# Substitutions in a nanobody against a nucleotidyltransferase family protein

The target is a nucleotidyltransferase family protein from Gammaproteobacteria.

Target sequence: MLLNNNDKQTILDILDNDIKNNVELWAFGSRVNNRAHSGSDLDLVIKTKDDKPLDFKEFVDFKESLRESNIPFLVDVMDWNRIPESFKDNIKQQYEVLK

Starting nanobody, numbered sequentially along the chain: QVQLQESGGGLVQAGGSLRLSCAASERTFLLFSMGWFRQGPGKEREFAAAINVRNGNTYYADSVKGRFTISRDNDKNTVYLQMNSLKPDDTAVYYCAASDTGLSEFLSTEEMYDYWGQGTQVTVSS

This is the structural model for those sequences.
């Protein structure tokens, strides 16, 4: 996956600070399937372990913290419990667990 | 919670213009992609236009390309749909919607939008 360790750690630190629920964080899309360059978007999905949607305030705070960080590319974040099943099937074909 | 409020609908003659507005909270405006969908009489709701929150790129249904323009006003936290050269077939309830995705390929997909306004009626007379 095309993601340097500093940017990964920044994301994980923000996740730990903003999201209180017990979650997995998956990366997918171009950075995982060898079609990315250094400026490509990073596509993330948060998967709660209790299968409940993320708390709205925590989710929005996480998106805002990522936007305000020094990560030099766009980071797109979705809630696993809010996306269609066909899209989940697509993500499961190729992803990497960041947490 | 995301709250969206549409305005600007009404009655207009064919060939005319109308501008719809969608007011959103500052957090929604900064963090969510915004789209316009419409539902004509006896039809399913269909995609009209969207603007990607991350890069500001715009996307249009083929039926409205060249006639409709989606835009943003950062000072007012408002998304607009400028509708020109209106046709009777454009008669519909127009809905503003918000999505947490920045994936351009899903901005025309209704199911990716979790937050919806109440809609505003546009009627185009012949």

All structures and outcomes here are computed predictions, not measurements.

## Candidate 1

The variant with isoleucine in place of Leu30, glutamate in place of Asp100 and tyrosine in place of Asp114 should bind about as well as its parent, the starting nanobody. Ile30 reaches target Val60, Glu100 trades target Phe59 for Phe56 and Lys63, and Tyr114 hydrogen-bonds to target Arg82's backbone. However, the pose shifts and binder Val2 and Leu31 lose packing, perhaps cancelling the gains. The parent stays.

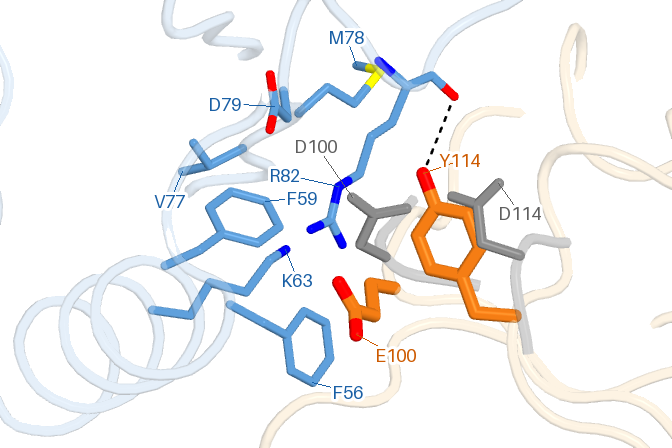
Glutamate replacing Asp100 and tyrosine replacing Asp114 near target Phe56, Lys63 and Arg82, with old side chains gray, new ones orange and target residues blue. In every panel, a dashed line is a polar contact in that particular model; the text follows the consensus of the predictions, so the two can differ.

## Candidate 2

Predicted binding with serine in place of Leu31 is reduced. In CDR1, the leucine rests against target Val60, Lys63 and Glu64. Small, polar serine probably cannot cover that surface, and the variant has no reliable pose.

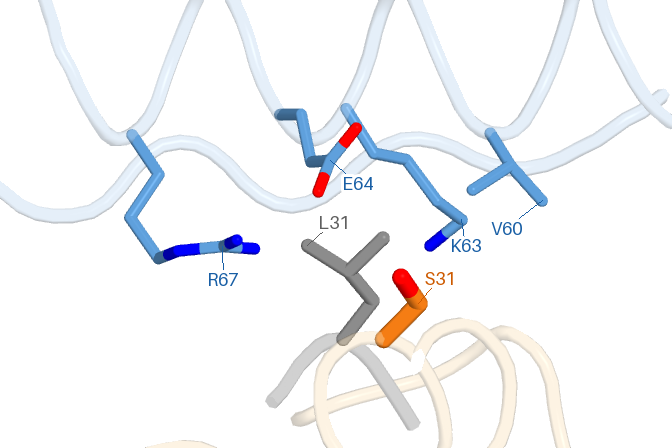
Serine replacing Leu31 near target Val60, Lys63 and Glu64.

## Candidate 3

Putting histidine in place of Arg27, asparagine in place of Thr101 and lysine in place of Gly102 is predicted to weaken binding. The parent's Arg27 forms salt bridges with target Asp61 and Glu64, while its Thr101 and Gly102 hydrogen-bond to target Asp76. Mostly neutral histidine may forfeit the bridges and lysine may crowd CDR3, but the new contacts are uncertain.

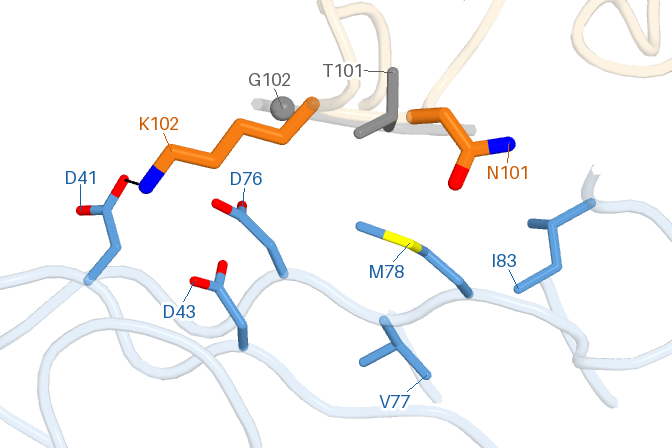
Lysine replacing Gly102 and asparagine replacing Thr101 near target Asp76 and Met78.

## Candidate 4

With tyrosine in place of Phe32 and serine in place of both Asp100 and Tyr115, the modelled binder likely binds more loosely. The original residues touch target Val60, Phe59 and Phe56, respectively. No dependable pose emerges; the serines may leave this hydrophobic patch poorly covered.

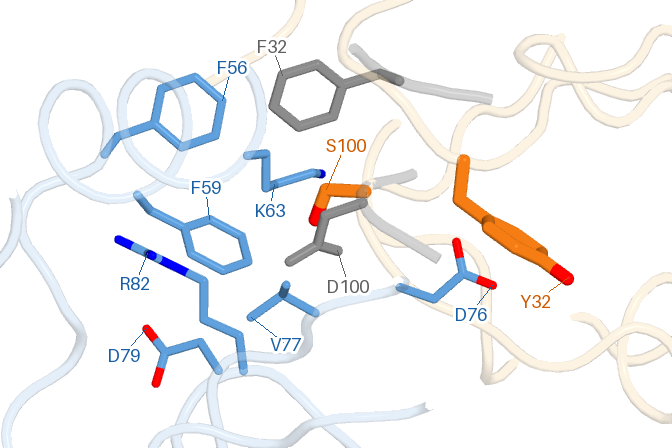
Serine replacing Asp100 and tyrosine replacing Phe32 near target Phe56, Phe59 and Lys63.

## Candidate 5

One would expect the variant with only tyrosine in place of Asp114 to bind about as tightly as the parent. Either CDR3 residue lies against target Arg82. As the pose shifts, binder Phe29, Leu30 and Phe32 gain packing while Val2, Arg27 and Leu31 lose some, apparently an even exchange. The parent stays.

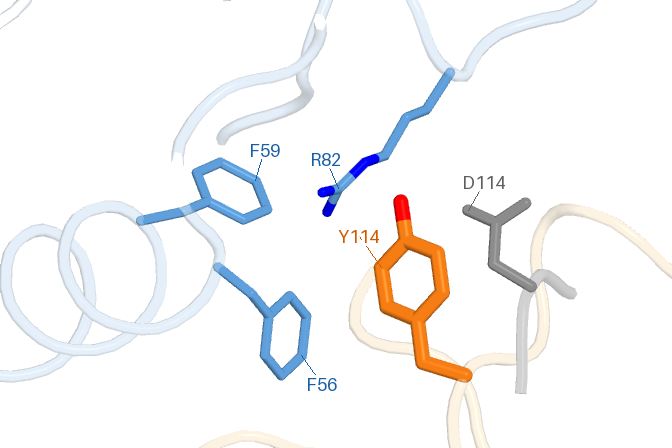
Tyrosine replacing Asp114 near target Phe56, Phe59 and Arg82.

## Candidate 6

The variant with alanine in place of Gly102, phenylalanine in place of Leu103 and histidine in place of Phe106 should, by prediction, bind less tightly. The parent's Leu103 nestles among target Phe28, Met78 and Phe87, and its Phe106 also meets Phe87. A bulkier residue at 103 and a more polar ring at 106 may suit this greasy surface poorly, though the variant cannot be placed reliably.

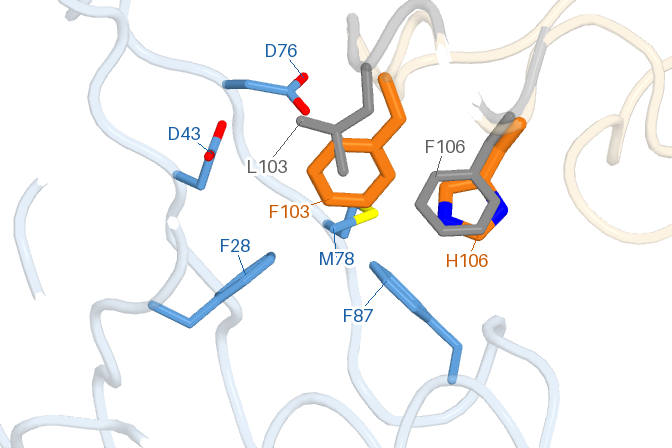
Phenylalanine replacing Leu103 and histidine replacing Phe106, overlaid on the parent's pose near target Phe28, Met78 and Phe87.

## Candidate 7

Computed binding with glycine in place of Leu103 and tyrosine in place of Glu111 is reduced. Glycine removes the side chain covering target Phe28, Met78 and Phe87, whereas binder Glu111 only grazes target Pro84. Losing leucine seems the likelier cause, but the effects are not separated and the pose is uncertain.

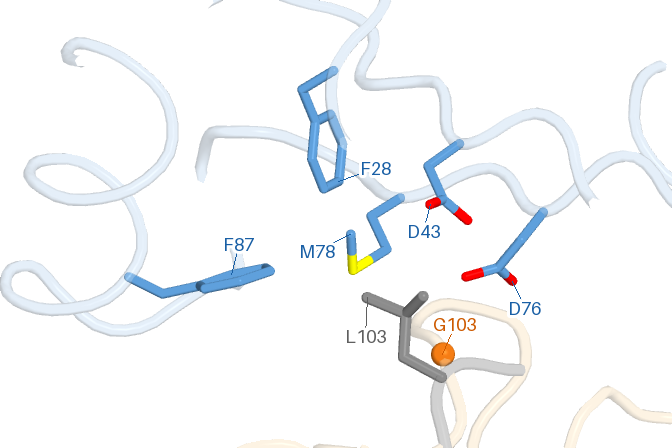
Glycine replacing Leu103, overlaid on the parent's pose near target Phe28, Met78 and Phe87.

## Candidate 8

Putting glutamate in place of Asp100 and tyrosine in place of Phe106 improves predicted binding. Glu100 keeps the contacts with target Phe59 and Lys63, adding a salt bridge to Arg82 and a hydrogen bond to Asp79's backbone. Its extra methylene plausibly supplies the reach. Tyr106 still lies against target Phe87 and may also contribute. Both CDR3 substitutions enter the new parent.

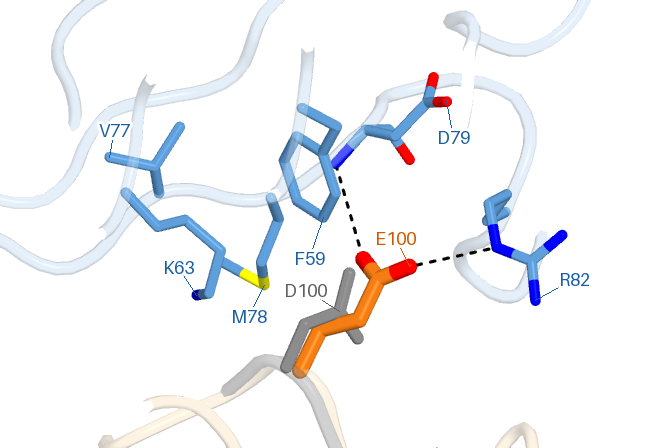
Glutamate replacing Asp100 near target Phe59, Asp79 and Arg82.

## Candidate 9

With glutamate in place of Leu30 and asparagine in place of Arg54, the modelled binder likely binds more loosely. Position 30 only brushes target Arg67 either way. In CDR2, short, neutral Asn54 still touches target Leu74 but loses arginine's packing and salt bridge with target Asp41, which may contribute to the decline.

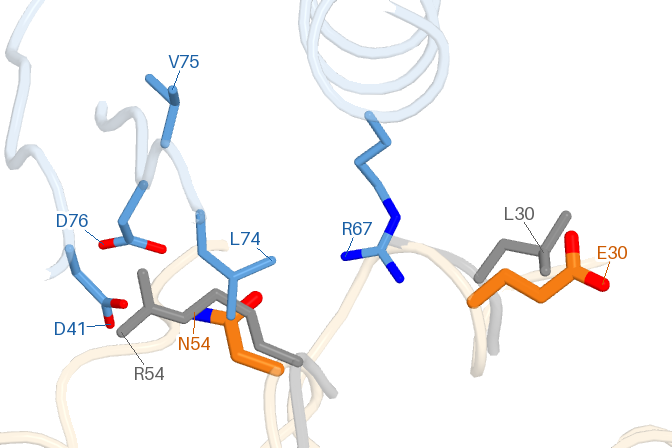
Asparagine replacing Arg54 and glutamate replacing Leu30 near target Asp41, Arg67 and Leu74.

## Candidate 10

One would expect the variant with tyrosine in place of Asp114 to bind more tightly than the current parent. The aspartate now scarcely reaches target Arg82, whereas tyrosine's broad ring packs against it. Binder Glu100 also gains contact with target Met78, and binder Leu103 with target Phe87. The same substitution is neutral in candidate 5, so its value appears to depend on the surrounding sequence. Tyr114 is carried forward.

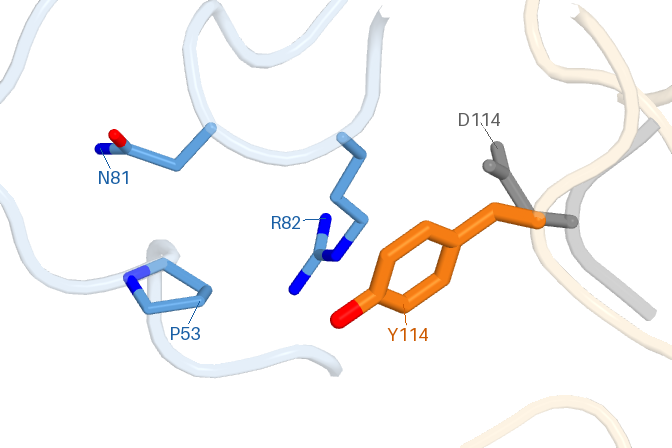
Tyrosine replacing Asp114 near target Pro53, Asn81 and Arg82.

## Candidate 11

The variant with methionine in place of Glu100, leucine in place of Met112 and threonine in place of Tyr115 should, as modelled, bind far less tightly. Methionine cannot form the salt bridge to target Arg82, and threonine lacks the ring that meets target Phe56. Leucine may also fit target Pro84 and Phe87 differently. No trustworthy pose shows which matters most.

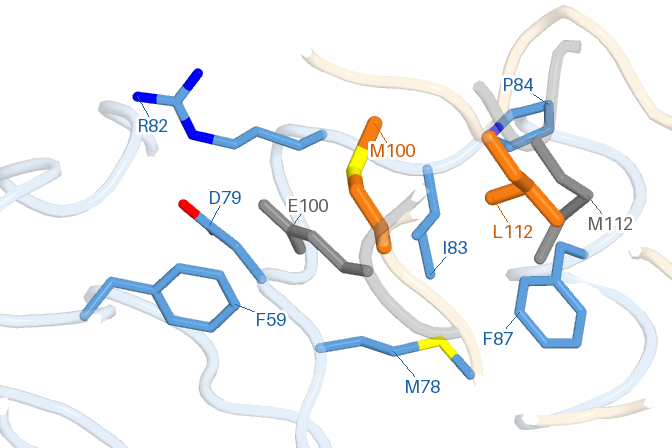
Methionine replacing Glu100 and leucine replacing Met112 near target Arg82, Pro84 and Phe87.

## Candidate 12

Predicted binding with glutamate in place of Arg54 and arginine in place of Glu100 is greatly reduced. The parent's Arg54 pairs with target Asp41 and Asp43, and its Glu100 with target Arg82. Reversing both charges probably turns attraction into repulsion, although the resulting pose is unresolved.

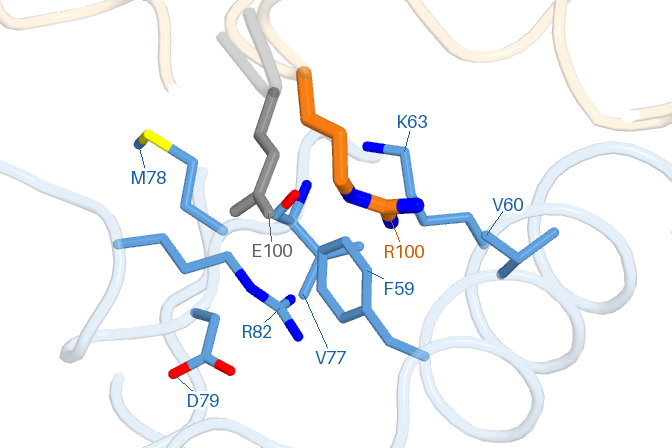
Arginine replacing Glu100, overlaid on the parent's pose near target Lys63, Asp79 and Arg82.

## Candidate 13

Putting isoleucine in place of Leu30, glycine in place of Val53 and glutamine in place of Arg54 improves predicted binding. Gln54 exchanges arginine's salt bridges for a hydrogen bond to target Asp76. Gly53 skims target Arg67, and Ile30 has no lasting contact.

CDR1 contacts also change: binder Glu26 and Phe29 meet target Phe56 and binder Thr28 meets target Val60, while binder Arg27 loses its salt bridges and Leu31 leaves Val60. The new packing may outweigh these losses, but no single substitution can be credited. All three join the parent.

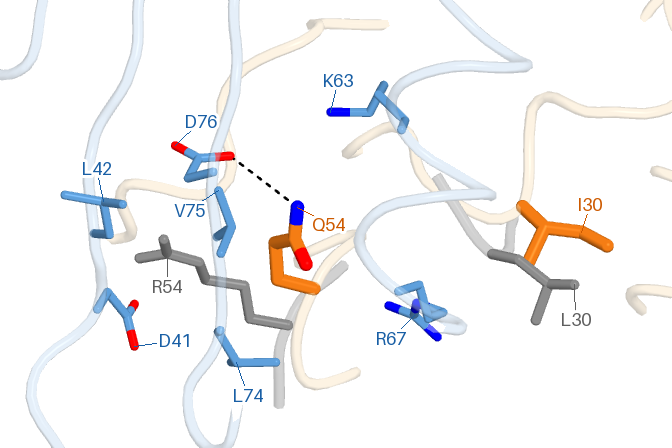
Glutamine replacing Arg54 and isoleucine replacing Leu30 near target Asp41, Arg67 and Asp76.

## Candidate 14

With isoleucine in place of Thr28 and valine in place of Leu107, the modelled binder likely binds much more loosely. Position 28 moves from target Val60 to Phe56, possibly displacing binder Phe29, which loses that contact. Neither residue at 107 steadily touches the target, yet binder Glu100 and Leu103 lose packing on target Met78 and Phe87, suggesting an indirect disturbance of CDR3.

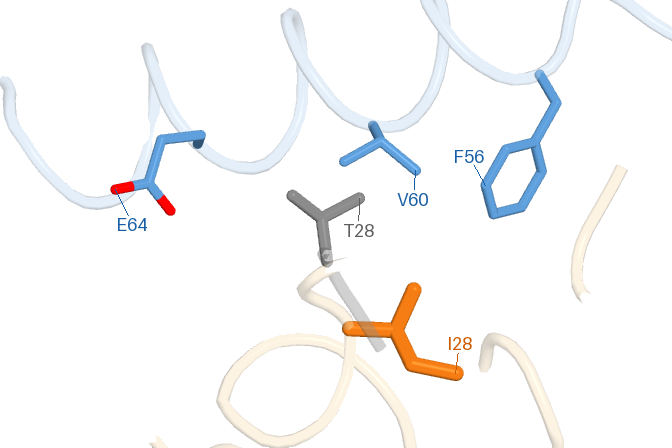
Isoleucine replacing Thr28 near target Phe56, Val60 and Glu64.

## Candidate 15

One would expect the variant with tyrosine in place of Phe32, alanine in place of Gly102 and leucine in place of Tyr115 to bind far more weakly. Tyr32 loses target Phe59 and Lys63, while Leu115 keeps neither the packing on target Phe56 nor the hydrogen bond to Arg82. Ala102 preserves the backbone bond to target Asp76. Binder Glu100 also approaches the like-charged target Asp79, perhaps compounding the lost aromatic contacts.

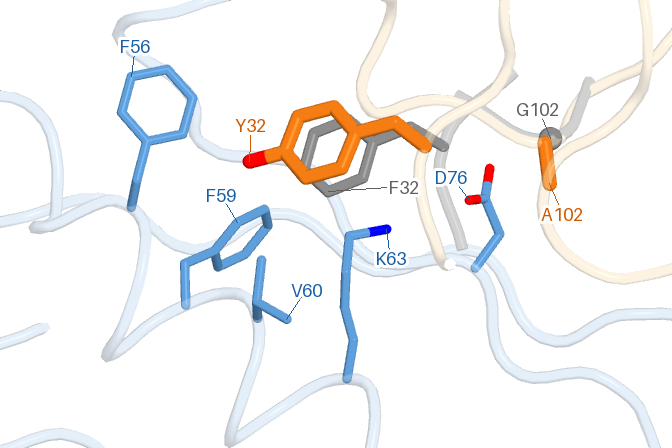
Tyrosine replacing Phe32 and alanine replacing Gly102 near target Phe56, Phe59 and Asp76.

## Candidate 16

The variant with aspartate in place of Thr101 should, by prediction, bind far less tightly. This CDR3 threonine rests on target Met78. A carboxylate probably suits neither that nonpolar side chain nor nearby target Asp76, though no reliable pose confirms this.

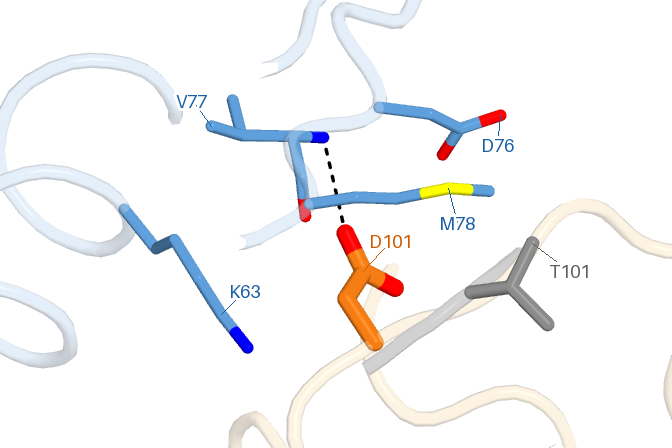
Aspartate replacing Thr101 near target Asp76 and Met78.

## Candidate 17

Computed binding with alanine in place of Glu110 is essentially unchanged. Neither CDR3 residue makes persistent contact with the target, which probably explains the tolerance. The parent stays.

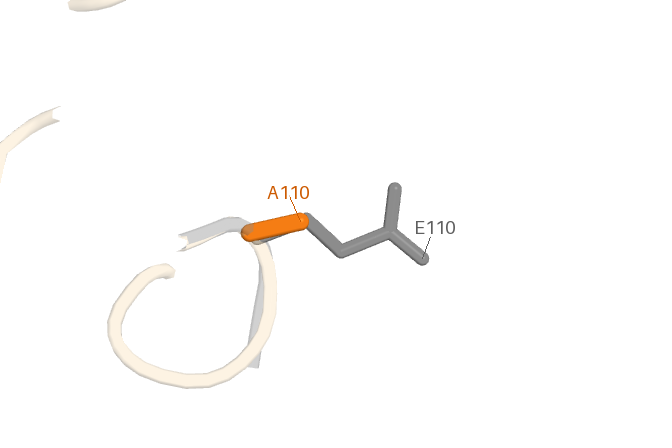
Alanine replacing Glu110, with no target residue close enough to draw.

## Final design

The best design is candidate 13, predicted to bind far better than the start, with a confidently modelled interface. It carries Ile30, Gly53, Gln54, Glu100, Tyr106 and Tyr114.

Final sequence: QVQLQESGGGLVQAGGSLRLSCAASERTFILFSMGWFRQGPGKEREFAAAINGQNGNTYYADSVKGRFTISRDNDKNTVYLQMNSLKPDDTAVYYCAASETGLSEYLSTEEMYYYWGQGTQVTVSS

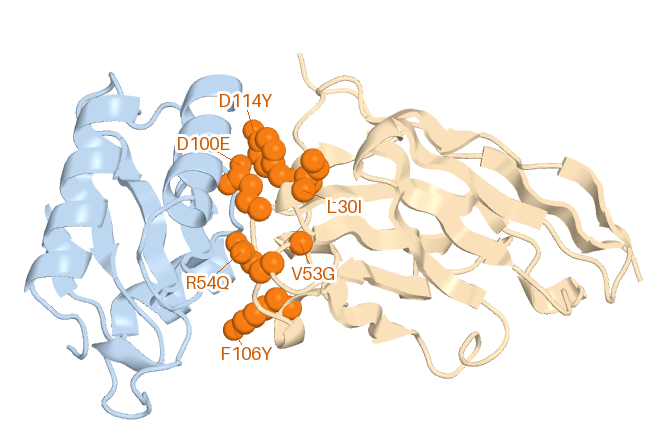
The final complex, with the target pale blue, the binder pale orange and substituted side chains as orange spheres.

## What the target wants

The predictions favor nonpolar cover for two target patches. Binder Phe29, Phe32 and Tyr115 supply rings for the helix bearing Phe56, Phe59 and Val60, with binder Leu31 farther along it. Binder Leu103, Tyr106 and Met112 surround target Phe87, and the tyrosine also hydrogen-bonds to target Asn90.

At target Arg82, they favor glutamate at binder position 100 together with tyrosines at 114 and 115. Near target Asp76 and Met78, they favor neutral partners: binder Gln54, Thr101 and the backbone of Gly102.

The clearest things to avoid in the binder are serine at 31 and aspartate at 101, each unfavorable alone. Combined substitutions also argue against reversing the charges at 54 and 100, shrinking Leu103 or Tyr115, and pairing Ile28 with Val107.